# Fitting a minibinder to the side of a cupin

How can a small protein cover a patch of nonpolar side chains on β-strands while also accommodating the polar and charged loops around it? That is the problem posed by this site on a bacterial cupin type-1 domain-containing protein. The binder has 76 residues and meets the site with two helices.

Target sequence: MNQPLKISLNSQNSFKLKDLTMKLSESEAFFDGNTEVHFHFSDLYMVISGKATVIIGNKFTGGVEIEDGEIRNCKIENPVKYEIKKGDLLLIPAGFAHKVKTGRFKFMQFVIKIPYGEVI

Starting binder: SLSPQGKRPLKIAVEMSAAKTGNDELDKLKIDTMLAVMGIDLPDDIEIVSWKIFEENGKNFLEVSLSNGEILKLEY

This is the structural model for those sequences.
Amino acid sequence: MNQPLKISLNSQNSFKLKDLTMKLSESEAFFDGNTEVHFHFSDLYMVISGKATVIIGNKFTGGVEIEDGEIRNCKIENPVKYEIKKGDLLLIPAGFAHKVKTGRFKFMQFVIKIPYGEVI
Amino acid sequence: SLSPQGKRPLKIAVEMSAAKTGNDELDKLKIDTMLAVMGIDLPDDIEIVSWKIFEENGKNFLEVSLSNGEILKLEY
Repeated sequence: MNQPLKISLNSQNSFKLKDLTMKLSESEAFFDGNTEVHFHFSDLYMVISGKATVIIGNKFTGGVEIEDGEIRNCKIENPVKYEIKKGDLLLIPAGFAHKVKTGRFKFMQFVIKIPYGEVI
Repeated sequence: SLSPQGKRPLKIAVEMSAAKTGNDELDKLKIDTMLAVMGIDLPDDIEIVSWKIFEENGKNFLEVSLSNGEILKLEY
């Protein structure tokens, strides 16, 4: 990257750089998020502060496609829990159903959406 | 050349984290977090002053200047 780049992020916006989208995600304590599936990109989580449990599965049932390649409110089949905290990176491949739960701490993470090509 | 699909998640995280947002507190939190990812926990009384990324001899580096005058040079 060979030119200056200024962005301003909050929980209500995102920033796109070439094919990468990034956003700041903030969750209150005791948050239980909706289940999501992304077919056109992978999520890369970088935890800024707090802790969360991310529930992930490579299979799901139900849900509503809210736009091309984006499913919400599906049921995760055979879920696996990943505990994450500051200093962790978590890569959620395209097509994996996932949701975020927080405990007694507020949780903040930087989310990078990485486009997934047909070959990968 | 590498395809977009061949990029490492760590490399992507470092480069996106080093991009300045205009919010100094958030930017410093992102770099502090990337240091933790790379195995470095800063003492509470040490602040991040500045940082940059660059390529040298075909390798990628994150360089972080600290309030105690120390400079961290980390390959990624």

All structures are predicted, and every outcome rests on a computed score for the interface, untested by experiment. Mutations are always in the binder, and each design is compared with the parent sequence, the best one up to that point.

## 1. M16→P

M16, in the binder's first helix, rests against target L20, M22 and I112. What does proline do here?

The mutation is predicted to be very harmful, and the binder no longer has a reliable placement. Proline probably costs twice: it lacks methionine's nonpolar reach, and it has no backbone NH to maintain the helix's hydrogen bonding.

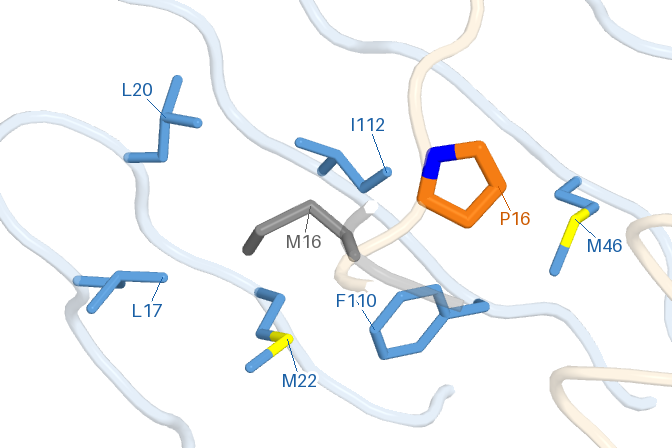
M16→P overlaid on the parent pose near target L20, M22 and I112, with the old side chain gray, the new one orange and target residues blue. Dashes in these pictures mark polar contacts in a single prediction; the discussion ignores those that don't recur across predictions.

## 2. A36→W

A36, in the second helix, only grazes target G87. What follows from a much larger side chain?

This design is far superior by the score and becomes the parent sequence. W36 lies against target K86 and G87 and hydrogen-bonds to the K86 backbone. The binder shifts, bringing its M16 and K30 onto target F15 and its L29 onto target F110, while its D32 gives up a salt bridge to target K86. The gain may come from this reseating as well as from the ring itself.

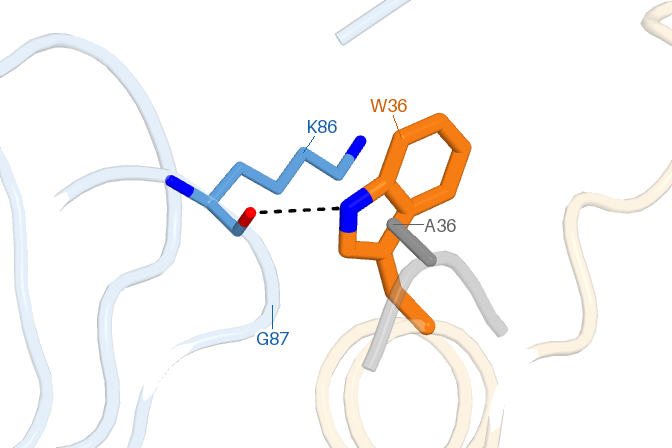
A36→W beside target K86 and G87.

## 3. R8→I

R8, in the first helix, leans on target I120. Does trading its charge for a branched hydrocarbon matter?

The mutation is predicted to be harmless but no improvement, so the parent sequence stays. I8 touches the same target residue, which suggests that arginine's hydrocarbon stem already serves this contact adequately.

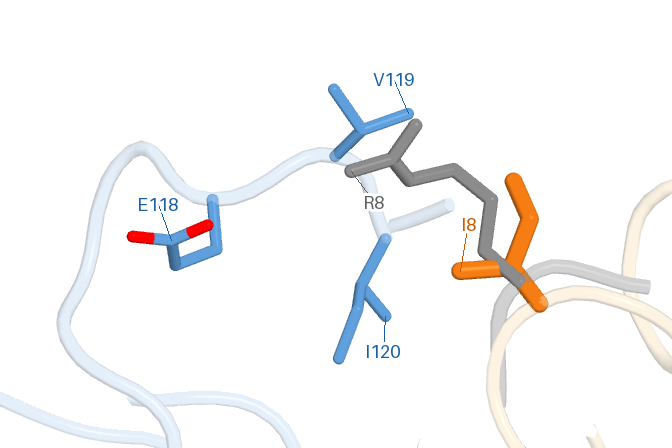
R8→I near target E118, V119 and I120.

## 4. D24→E/M34→F/W36→S

All three sit in the second helix. D24 has no steady target contact, M34 brushes target M46, and W36 holds target K86 and G87. How does the combination fare?

It is computed to be favorable, and all three mutations are carried forward. F34 settles against target M46, S36 still touches target K86 without the backbone hydrogen bond, and E24 remains unengaged. An aromatic ring against methionine is a plausible source of the gain, though no design isolates it. Tryptophan at 36 is evidently dispensable in this combination.

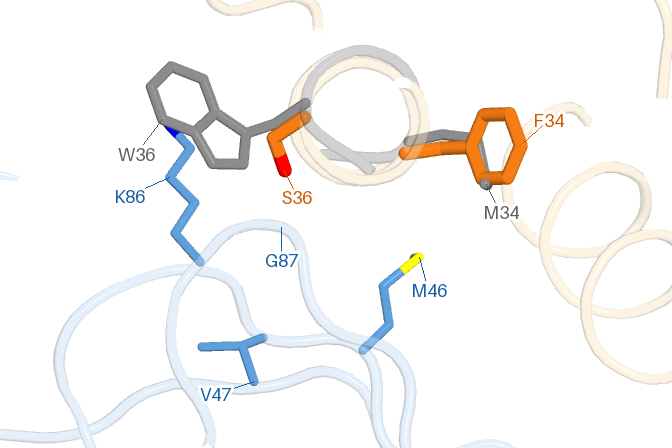
W36→S and M34→F with target M46, V47, K86 and G87.

## 5. I12→Q

I12, in the first helix, sits against target L44 and I114. How does an amide compare?

Glutamine is predicted to destabilize the complex greatly, leaving no trustworthy binding geometry. The likely reason is that it would shed water to lie among hydrocarbons that offer no hydrogen bonds in return.

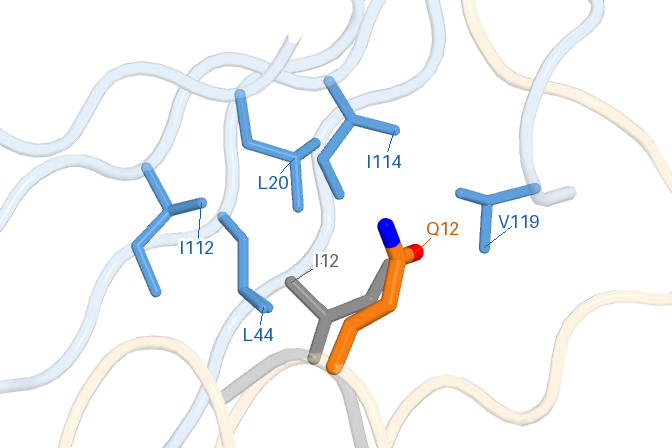
I12→Q overlaid on the parent pose near target L44, I112 and I114.

## 6. Q5→F/E15→H/T33→R

In the first helix, Q5 and E15 lightly touch target I120 and L17, respectively. T33, in the second, nestles among target M46, I48 and F110. What happens when all three change?

The design is far inferior by the score, and its docking is uncertain. A long, charged arginine in threonine's nonpolar surroundings is the leading suspect, but the other mutations may contribute.

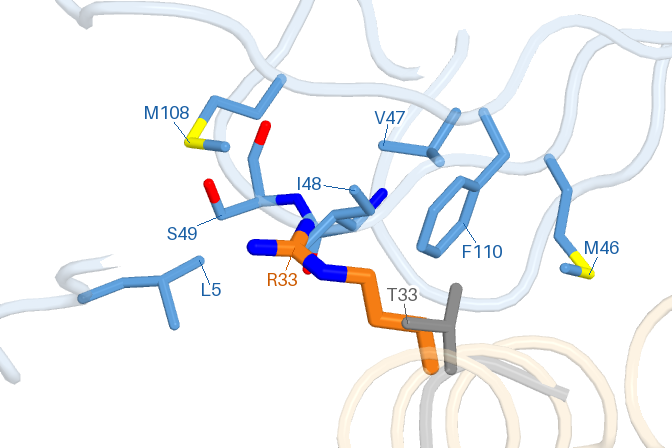
T33→R overlaid on the parent pose near target M46, I48 and F110.

## 7. L29→I

L29, in the second helix, reaches target L5, I7, I48 and F110. What is the effect of its isomer?

The mutation is computed to be unfavorable. I29 keeps target I7 and F110 but loses L5 and I48. Since size and polarity hardly change, shape is the probable cause: branching nearer the backbone fills the space differently.

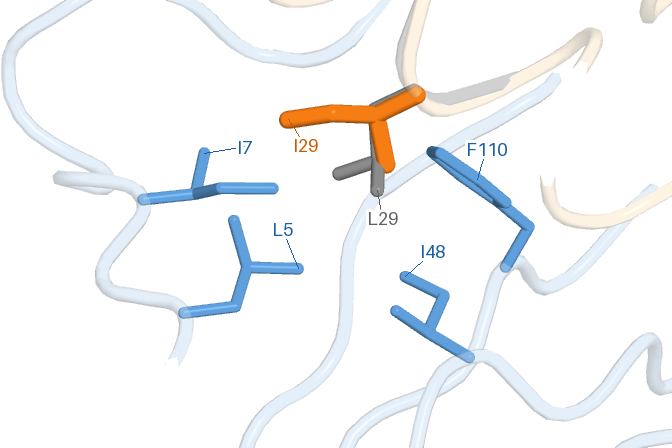
L29→I with target L5, I7, I48 and F110.

## 8. Q5→W/T33→L/V37→Y

Q5 skims target I120, and T33 contacts target M46, I48 and F110. V37, a turn further along the second helix, covers target M46, G87 and L89. What do three larger residues do?

Together they are predicted to be very harmful, despite making new contacts. W5 meets target L5, L91 and I120, L33 trades target M46 for target L24, and Y37 adds target L9 and a hydrogen bond to the target G87 backbone. Binder S36 also hydrogen-bonds to target K86.

However, the binder moves, and its I12, A13 and A19 lose target I114, L89 and F15, respectively. The added bulk may lever the first helix out of its seat, though no single mutation can be blamed.

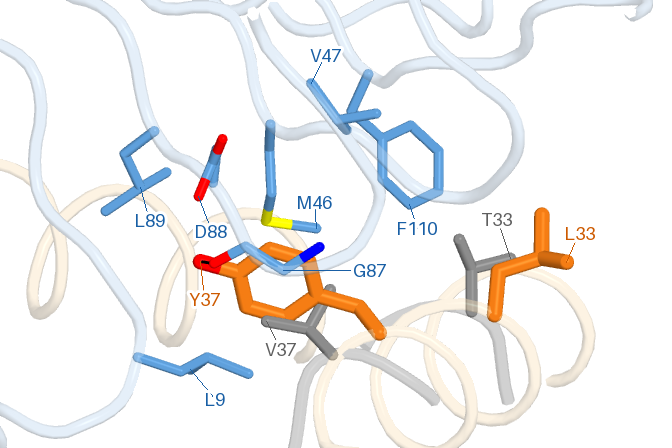
V37→Y and T33→L near target M46, G87, L89 and F110, with the parent binder overlaid on the new pose.

## 9. L29→S

L29 spans target L5, I7, I48 and F110. How does a small polar residue perform in its place?

Serine is computed to be strongly unfavorable. S29 retains only a glancing contact with target F110, and the binder shifts, its R8 settling on target I120. The penalty exceeds isoleucine's, consistent with losing more of the nonpolar packing.

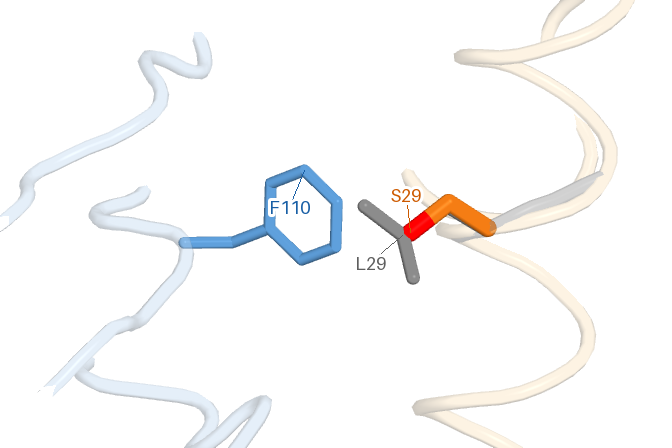
L29→S near target F110, with the parent binder overlaid on the new pose.

## 10. P9→A

P9, in the first helix, touches target L44. What comes of replacing its ring with a methyl group?

Alanine is predicted to stabilize the complex and joins the parent sequence. A9 keeps the contact with target L44, while binder Q5 and R8 now rest on target L91 and I120, respectively. Restoring a backbone NH may make the helix more regular and seat these neighbors better.

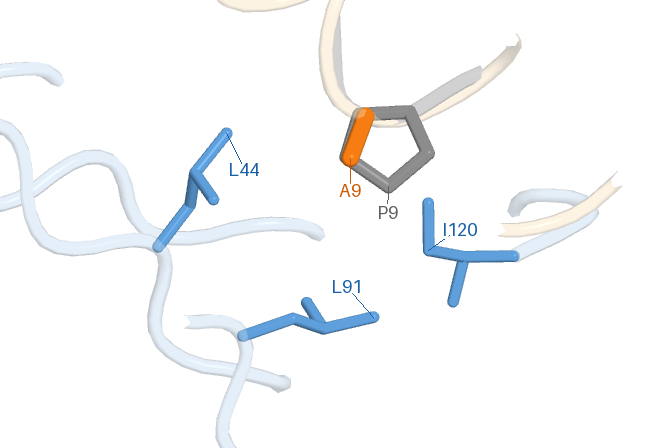
P9→A with target L44, L91 and I120.

## 11. M16→Y/N23→L/V37→K

M16 is now surrounded by target F15, L17, L20, T21, M22 and I112. Binder loop residue N23 hydrogen-bonds to target S11, and V37 lies on target M46, G87 and L89. How does this set of replacements fare?

It is far inferior by the score, with no dependable arrangement of the two proteins. Each mutation offers a possible cause: tyrosine is more rigid than methionine, leucine's side chain cannot hydrogen-bond, and lysine brings charge to a nonpolar patch.

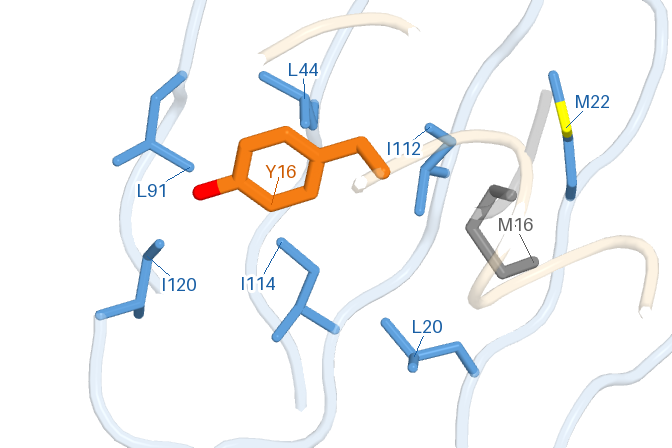
M16→Y overlaid on the parent pose near target L20, M22 and I112.

## 12. Q5→H/A13→G/L26→A

In the first helix, Q5 touches target L91 and A13 touches target L89. L26, in the second, meets target F110. What results from changing them together?

The combination is predicted to be very harmful, and the binder's position becomes unclear. Glycine and alanine both remove nonpolar surface, and glycine may also loosen the helix, but these effects cannot be separated from that of histidine.

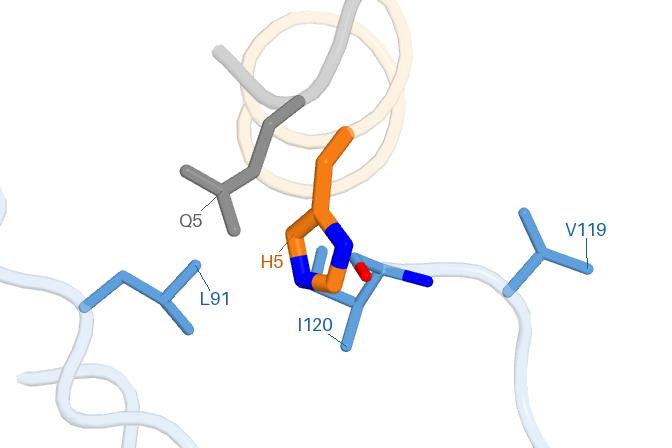
Q5→H overlaid on the parent pose near target L91, V119 and I120.

## 13. E15→D/L26→N/V37→D

E15 grazes target L17, L26 contacts target F110, and V37 covers target M46, G87 and L89. What do two aspartates and an asparagine do?

They are predicted to destabilize the complex severely, and no convincing docked structure emerges. Polar groups at 26 and 37 probably suit their nonpolar partners poorly, and all three new residues tend to be weak helix formers.

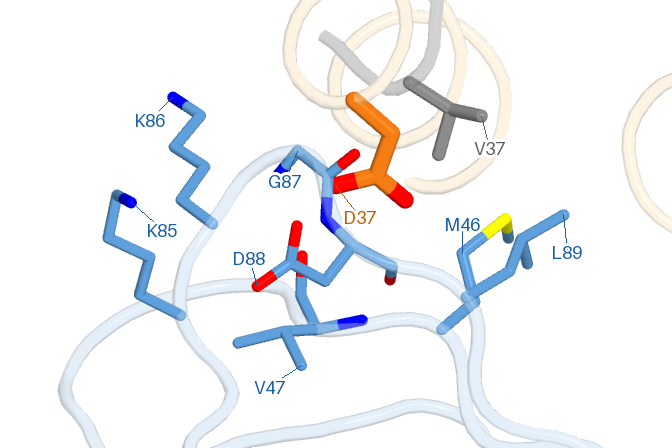
V37→D overlaid on the parent pose near target M46, G87, D88 and L89.

## 14. E24→D/S65→T/N68→S

E24 lies in the binder's second helix, S65 in its second strand and N68 in a loop. None steadily touches the target. Do these mutations register?

The design is about level by the score and is not kept. The new residues also lack steady contacts. The binder shifts and its L29 loses target I7, a change that contacts at the mutated sites do not explain.

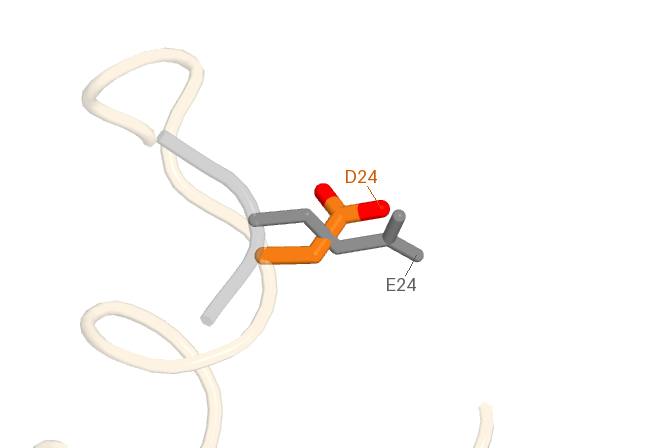
E24→D, with no target residue near enough to be drawn.

## 15. T21→E/L29→F/K30→I

Binder T21, in a loop, touches target F15. In the second helix, L29 meets target L5, I7, I48 and F110, and K30 lies along target F15, M22 and F110. What is the effect of replacing all three?

It is computed to be highly unfavorable, with the binding mode unresolved. Phenylalanine may crowd leucine's space, isoleucine may lack the reach of lysine's hydrocarbon stem, and glutamate would put charge beside an aromatic ring. Any of these could be responsible.

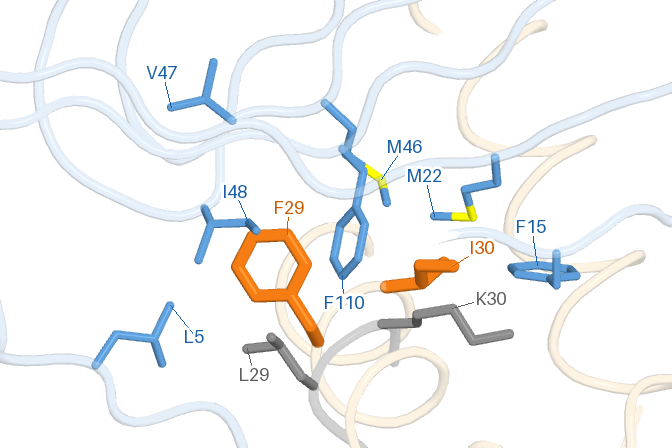
L29→F and K30→I overlaid on the parent pose near target F15, M22, I48 and F110.

## 16. K30→F/T33→K/D41→Y

K30 contacts target F15, M22 and F110, and T33 contacts target M46, I48 and F110. Binder loop residue D41 just reaches target K86. How does this trio compare with the parent sequence?

It is far inferior by the score, and the interface cannot be modelled with confidence. Lysine at 33 may create the same buried-charge problem proposed for arginine, though neither was tried alone.

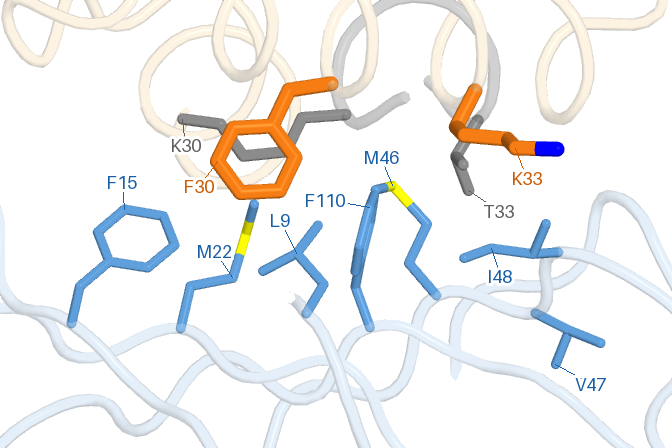
K30→F and T33→K with target F15, M22, M46, I48 and F110.

## 17. N68→S

Binder loop residue N68 has no lasting contact with the target. What does serine do on its own?

The mutation is predicted to be harmless, without benefit, and the parent sequence is retained. S68 likewise finds no steady partner, which probably explains the neutral result. Binder R8 picks up target V119 to no evident effect.

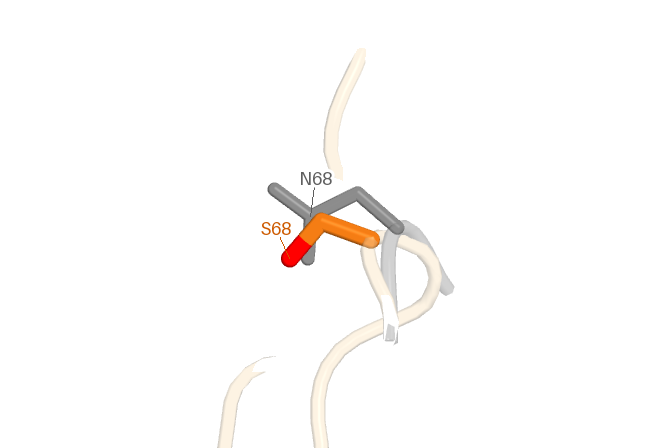
N68→S, with no target residue near enough to be drawn.

## What this target wants

The best design comes from design 10 and carries P9→A/D24→E/M34→F/A36→S relative to the start. It is far superior to the starting binder by the score, and its interface is predicted with confidence.

Final binder: SLSPQGKRALKIAVEMSAAKTGNEELDKLKIDTFLSVMGIDLPDDIEIVSWKIFEENGKNFLEVSLSNGEILKLEY

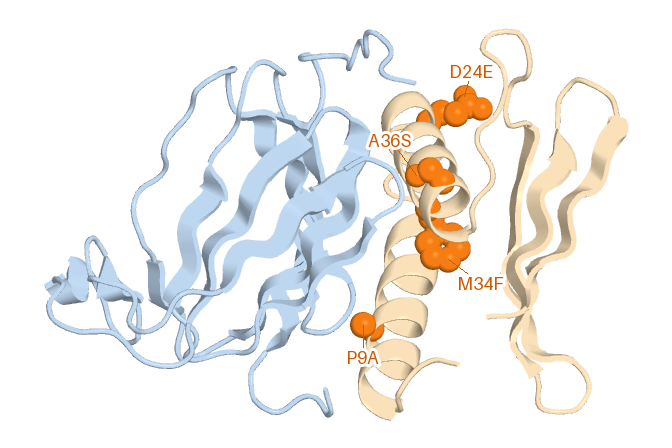
The final complex, with the target pale blue, the binder pale orange and the side chains that differ from the start as orange spheres.

The predictions favor two intact helices with closely fitted nonpolar faces. On the first, binder position 16 suits a long, flexible methionine reaching target L20, M22 and I112, and position 12 suits isoleucine against target L44 and I114. Alanine is preferred to proline at 9, while position 8 accepts arginine or isoleucine.

On the second helix, the clearest preference is leucine at 29, against target L5, I7, I48 and F110. Combined mutations suggest, less firmly, compact uncharged residues at 33 and 37, leucine at 26, a long stem at 30 and phenylalanine at 34 against target M46. Position 36 can meet target K86 with either tryptophan or serine.

The predictions argue against proline in the first helix's contact face, polar replacements for the central hydrophobic residues, and added bulk that gains local contacts while displacing others. Conservative mutations at binder positions 24, 65 and 68, which lack steady target contacts, are expected to matter little.